# Designing a minibinder for a VRR-NUC domain-containing protein

The binder covers a mostly helical surface of its target, a VRR-NUC domain-containing protein, where aliphatic and aromatic side chains lie among charged and polar ones. All structures here are computed, and every change in binding is judged by prediction rather than by experiment.

Target sequence: MPPRLTDHERRLRTITEAAWQSKVQQLLTVYGWRWFHAPNNRPGRGGYVQNIKAGYPDITAVRGNRTIYAELKTETGKTTEDQDAWLEDLANAGHETYVWRPRDIDDVIAILSSQWKPAKAA

Starting binder, 78 residues: MSRRERALEAIKEAREEFAKSDNPWLRALAETDPENASEAVIRILRAARDSPGFKEIRKELAPLFEALVIYELLEEDQ

In silico complex, binder last:
């Protein structure tokens, strides 16, 4: 039988990339990361030189001795070959790299909060 | 319990802890209408940004903010 989506999985698939990006950026700010989001190329401007390399990660963030590169996707979105190549080269260079979808929200929180706040007092 | 419901319970728990705080900003947040809690956190962070205690306040607000981010991410449009 084909699998059925749970209500949770169905909800995840409705989340837009913009909404997901907004929440990730809020978490970055709260956990004290210095970050930026790479600008998108705009089709239709034709005739001028673009400085933004195809597939460069959406998010660059630094905090202390950590640098993170992350690609943000909707639940069903796919990375391009250029995005995969950038993340692979950055990972091989020793940096933390991620592809984050809304299903990853708990992992995102754990990754971004690690070594930032003390454990909760009992 | 759904993930969204667990986030709501975490919001309630954090607000109960903040109500006991010696910090008047945290006590005020505990009294904030739950519908406006993430805006209140952002407002507090913006107001505290230039204050001497900014880093300490941010860390204390983080558990509530985490729960609110999850709740808002997973809430249905009304």

At the start, the binder meets this surface mainly through helix 4, with helix 1 adding a salt bridge. Each design swaps one or two binder residues and is compared with the baseline, the best design so far.

## 1. L45Q/V69A

What happens with glutamine at position 45 in helix 3 and alanine at 69 in helix 4?

Result: The pair is expected to hurt badly. Binder V69 rests against target K23 and L27, whereas alanine loses both and touches target I105. Position 45 trades a glancing contact with target V30 for one with T29. Lost hydrophobic packing is a plausible cause, though either swap could be responsible.

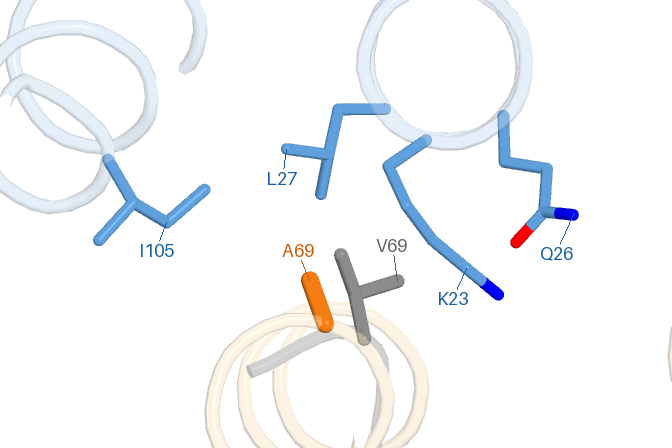
V69A near target K23, Q26, L27 and I105, with the old side chain gray, the new one orange and target residues blue. Throughout, dashed lines are the polar contacts of just the one model drawn; some don't hold up in repeat predictions, and the text doesn't count them.

## 2. R3M/E66F

Suppose charged residues in helices 1 and 4 both become hydrophobic. How does the design fare?

Result: It is expected to hurt greatly, and the binder can no longer be placed reliably. In the baseline, R3 forms a salt bridge with target D106, while E66 hydrogen-bonds to target Y31 and touches I109. Neither new side chain can supply those polar interactions.

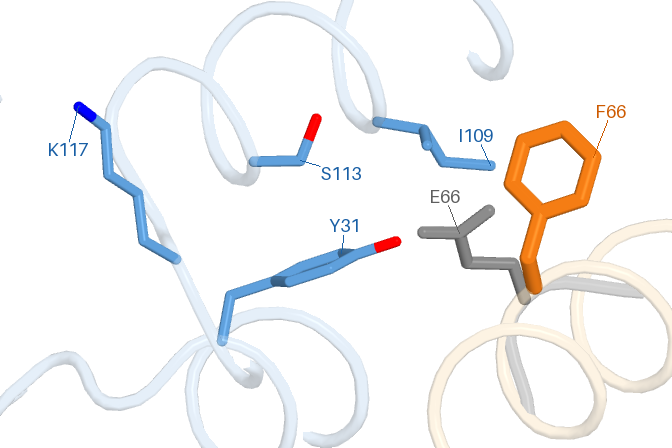
E66F near target Y31, I109, S113 and K117.

## 3. R58N/V69N

What do asparagines at 58 and 69 do for helix 4?

Result: Expect them to hurt severely; the predicted docking becomes uncertain. Binder R58 reaches the backbone of target V30, which a shorter side chain may miss. Asparagine at 69 would also put a polar amide where valine meets target L27 and K23.

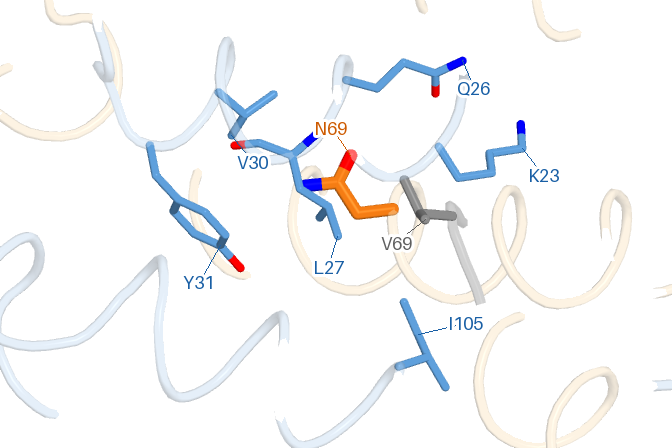
V69N laid onto the earlier design's pose, near target K23, L27 and I105.

## 4. A62L/F65V

What if one helix 4 side chain grows while another, a turn away, shrinks?

Result: Predicted binding is essentially unchanged, so the baseline stays. Binder L62 keeps alanine's contact with target Y31 and exchanges W116 for V30. V65 retains target V30 but loses phenylalanine's reach to Q26. The gains and losses may offset each other.

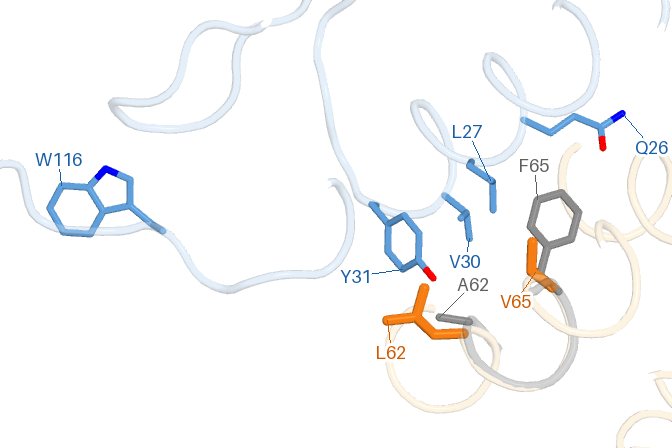
A62L/F65V near target Q26, V30, Y31 and W116.

## 5. S38I/D77A

What follows from isoleucine at 38 in helix 3 and alanine at 77 in the terminal loop?

Result: These swaps are expected to help, and both enter the baseline. Neither old residue has a lasting target contact. Now I38 leans on target Q26, while A77 touches target R11 and makes a backbone hydrogen bond to T14. Binder I42 and L45 also settle against target V30. The broader interface probably explains the gain, though neither swap can take sole credit.

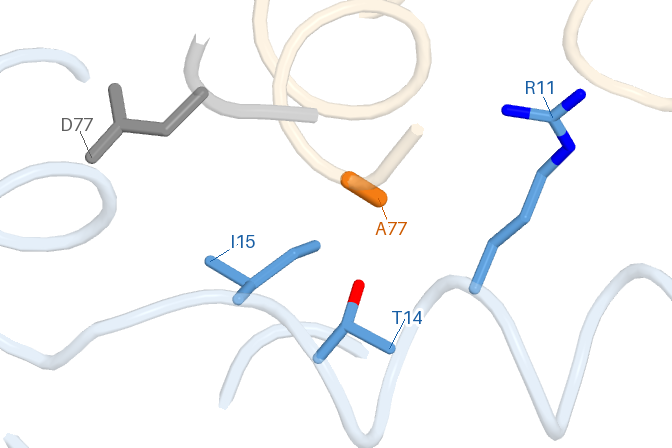
D77A near target R11, T14 and I15, with the old binder laid onto the new pose.

## 6. L74E

How does glutamate compare with leucine near the end of helix 4?

Result: This swap is expected to hurt. Binder L74 lies against target H8, and its backbone hydrogen-bonds to R11. Glutamate only grazes H8, the binder shifts, and I38 leaves target Q26. Despite the nearby arginine, this spot seems to favor nonpolar packing over a negative charge.

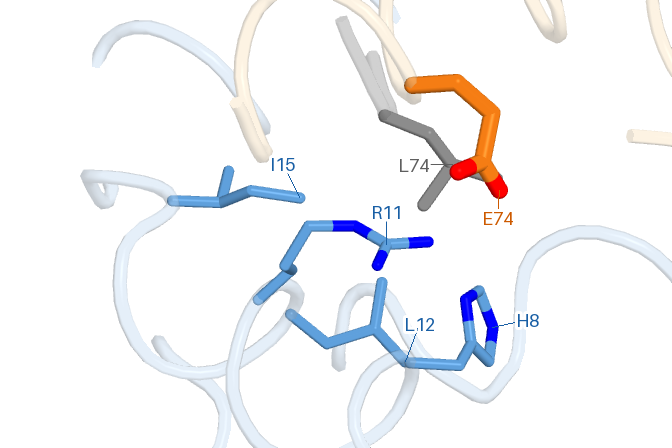
L74E near target H8, R11, L12 and I15.

## 7. E66N

And if glutamate 66, in helix 4, becomes a shorter, neutral amide?

Result: The change is expected to help, so N66 is carried forward. Asparagine preserves the hydrogen bond to target Y31 and the contact with I109. It may suit this largely nonpolar patch because it bonds to the tyrosine without burying a charge.

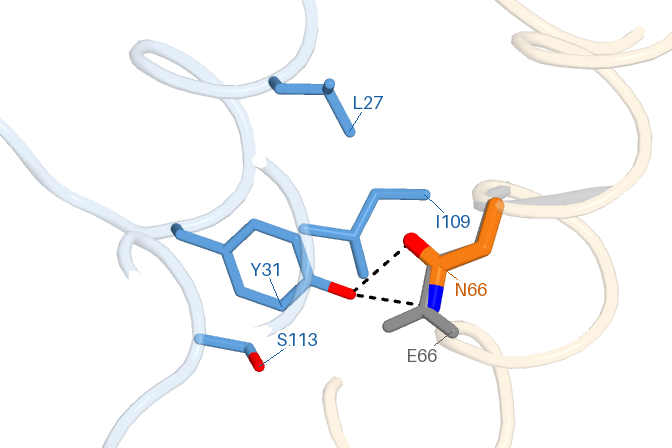
E66N near target L27, Y31, I109 and S113.

## 8. I42L/N66F

What comes of leucine at 42 in helix 3 together with phenylalanine at 66?

Result: The combination is expected to hurt considerably. Binder position 42 touches target V30 either way. F66 spreads across target L27, Y31, I109 and S113, but gives up the hydrogen bond to Y31. The wider contact apparently does not repay that loss, although I42L may contribute.

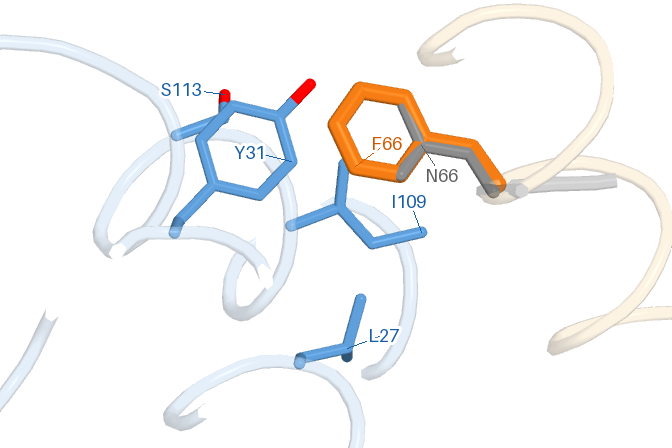
N66F near target L27, Y31, I109 and S113.

## 9. I70V/L73M

How do two conservative hydrophobic swaps in helix 4 perform?

Result: Together they are expected to hurt a great deal. Binder I70 sits against target I105 and I109, which valine scarcely reaches. M73 keeps leucine's target partners, I15, W20, K23 and I105, but binder I38 and I42 lose their contacts. The fit may depend on side-chain shape as well as hydrophobicity.

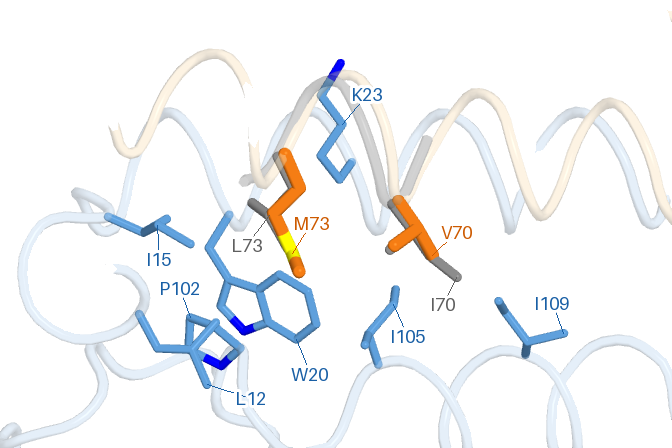
I70V/L73M near target I15, W20, K23, I105 and I109.

## 10. R15L

What is the effect of replacing arginine 15 in the binder's helix 1 with leucine?

Result: It is expected to hurt. Neither side chain makes a persistent contact with the target, so the contacts do not explain this outcome.

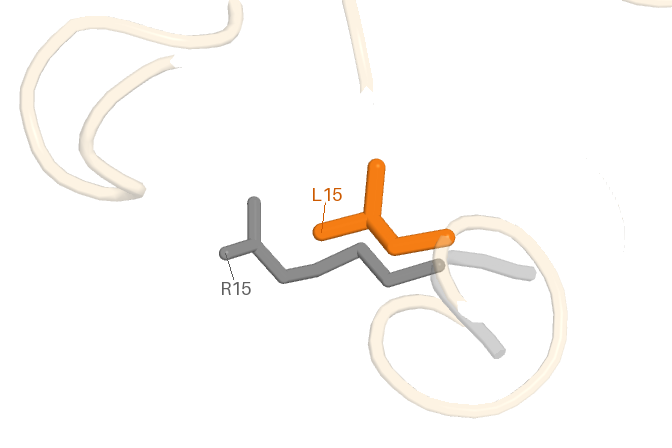
R15L, with no target residue close enough to be drawn.

## 11. F65L/E76F

Now helix 4 loses an aromatic ring at 65 and gains one at 76. What happens?

Result: Expect this to hurt substantially. Binder F65 spans target Q26, L27 and V30, while leucine keeps only V30. E76 brushes target A19 and K23, but F76 finds no steady partner, and binder A77 loses target R11. Since valine at 65 is tolerated in design 4, losing the ring is unlikely to be the whole explanation.

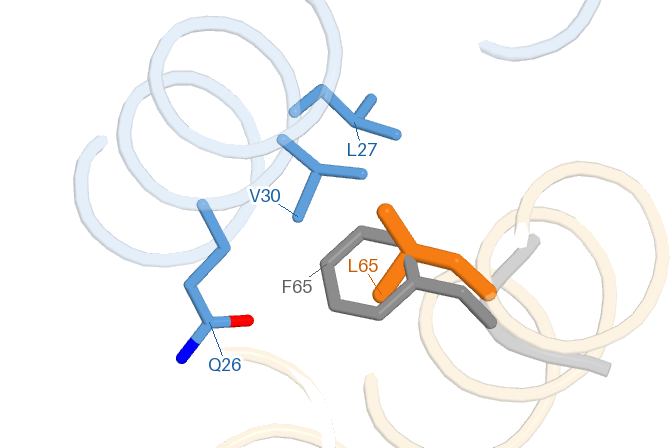
F65L near target Q26, L27 and V30.

## 12. L73N/E76Q

What about amides at 73 and 76, late in helix 4?

Result: They are expected to hurt heavily, leaving no trustworthy model of the complex. Binder L73 nestles among target I15, W20, K23 and I105, while E76 is peripheral. A polar group in that hydrophobic pocket is the likelier problem, though the swaps are not separated.

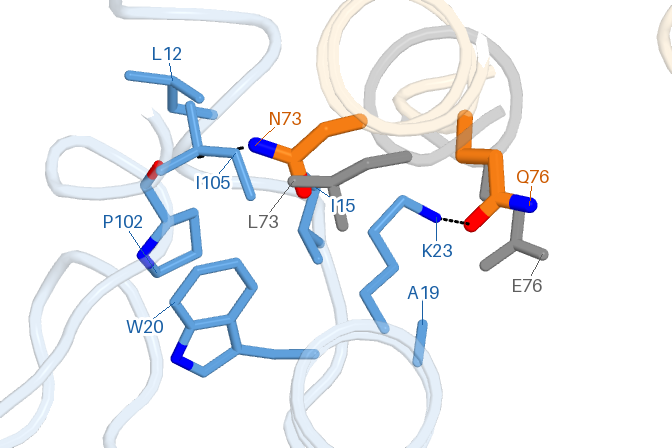
L73N/E76Q near target I15, A19, W20, K23 and I105.

## 13. L73Y

How does tyrosine do at binder position 73?

Result: This swap alone is expected to hurt sharply, and the binder's placement becomes unreliable. The pocket lined by target I15, W20, K23 and I105 probably cannot accommodate a rigid ring and its hydroxyl. Alongside the methionine and asparagine designs, this suggests a close match to leucine.

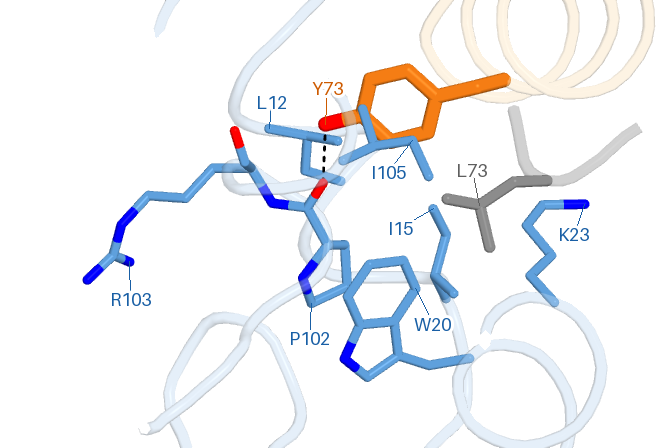
L73Y near target I15, W20, K23 and I105.

## 14. I42Y/N66K

What do tyrosine at 42 and lysine at 66 bring?

Result: The pair is expected to hurt badly, with no dependable binding arrangement. Tyrosine adds bulk where binder I42 meets target V30. Lysine puts a long, charged chain where N66 bonds to target Y31 beside I109. Either could disturb the fit.

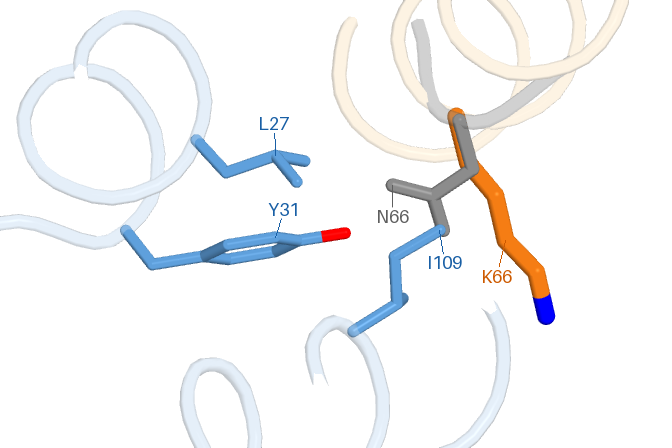
N66K near target L27, Y31 and I109.

## 15. S2T/F65M

Consider threonine at 2, in the opening loop, and methionine at 65. Which way does the prediction go?

Result: This design is expected to help and becomes the baseline. Binder position 2 has no steady target contact before or after. M65 keeps only V30 of phenylalanine's target partners, while binder R58 regains packing against V30 and N66 against Y31, and I42 leaves V30. A flexible methionine may let its neighbors settle, but S2T's share is unknown.

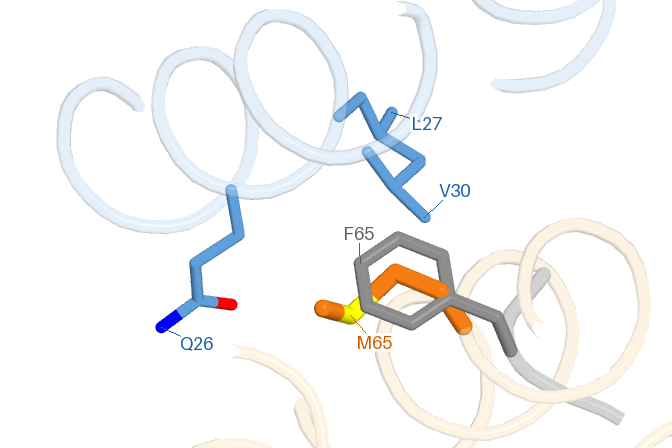
F65M near target Q26, L27 and V30.

## 16. N66M/A77L

What if binder positions 66 and 77 both take larger hydrophobic side chains?

Result: That is expected to hurt severely, and the docking becomes doubtful. Methionine cannot reproduce N66's hydrogen bond to target Y31. Leucine may also crowd the spot where A77 meets target R11 and I15.

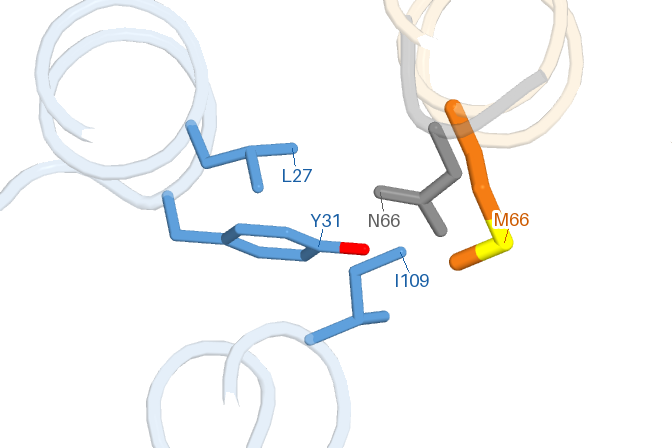
N66M laid onto the earlier design's pose, near target L27, Y31 and I109.

## 17. R3N/I38Q

How do amides fare at 3 in helix 1 and 38 in helix 3?

Result: They are expected to hurt greatly. The salt bridge from binder R3 to target D106 disappears, as does I38's contact with target Q26, and neither replacement finds a lasting partner. Binder R49 bonds to Q26 instead, but comes close to the like charge of target K23. Both lost contacts may matter.

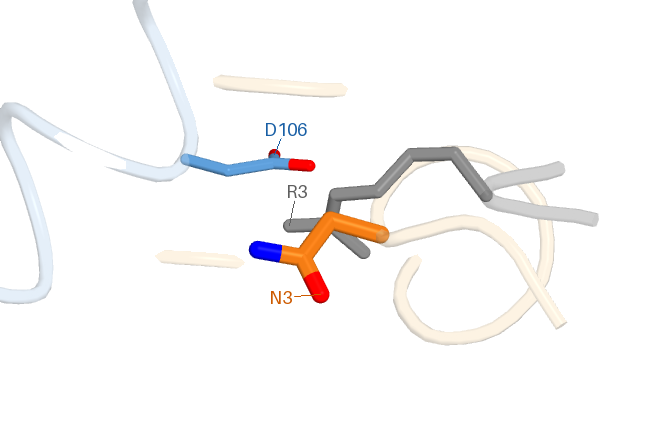
R3N near target D106, with the old binder laid onto the new pose.

## 18. V69Y

What does tyrosine do in place of valine 69 in helix 4?

Result: It is expected to hurt badly, with the binder no longer convincingly placed. Valine fits against target K23 and L27, where tyrosine is probably too large. With the alanine and asparagine designs, this points to a modest-sized hydrophobic side chain.

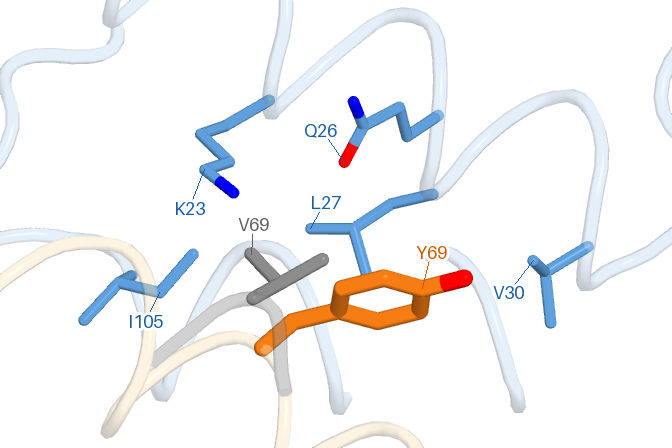
V69Y near target K23, Q26, L27, V30 and I105.

## What this target wants from a binder

The best design overall is design 15, which carries S2T/S38I/F65M/E66N/D77A. It is predicted to bind far better than the start, with a confidently modelled interface.

Final sequence: MTRRERALEAIKEAREEFAKSDNPWLRALAETDPENAIEAVIRILRAARDSPGFKEIRKELAPLMNALVIYELLEEAQ

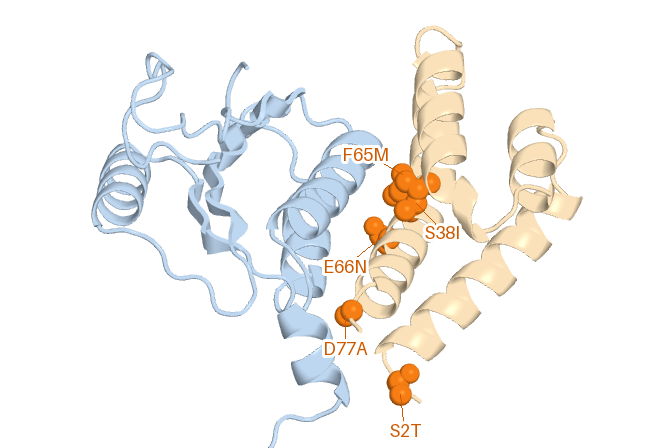
The final complex, with the target pale blue, the binder pale orange and side chains that differ from the start as orange spheres.

The predictions favor a closely fitted hydrophobic face on helix 4. Binder L73 fills the pocket of target I15, W20, K23 and I105, while V69 meets target K23 and L27, I70 meets I109, and L74 meets H8. Position 65 can be methionine against target V30. Position 66 does best with a short, neutral hydrogen-bonding partner for target Y31.

Around this core, the best design keeps salt bridges from binder R3 to target D106 and from binder E72 to target K23, the latter never swapped. Nonpolar I38 and small A77 extend the interface to target Q26 and to target R11 and I15, respectively.

The predictions argue against tyrosine at 69 or 73, glutamate at 74, and leucine at the noncontacting position 15. With less certainty, because the swaps come in pairs, they also disfavor shrinking 69 or 70, putting polar groups at 69 or 73, removing R3, and placing long or bulky side chains such as phenylalanine, methionine or lysine at 66.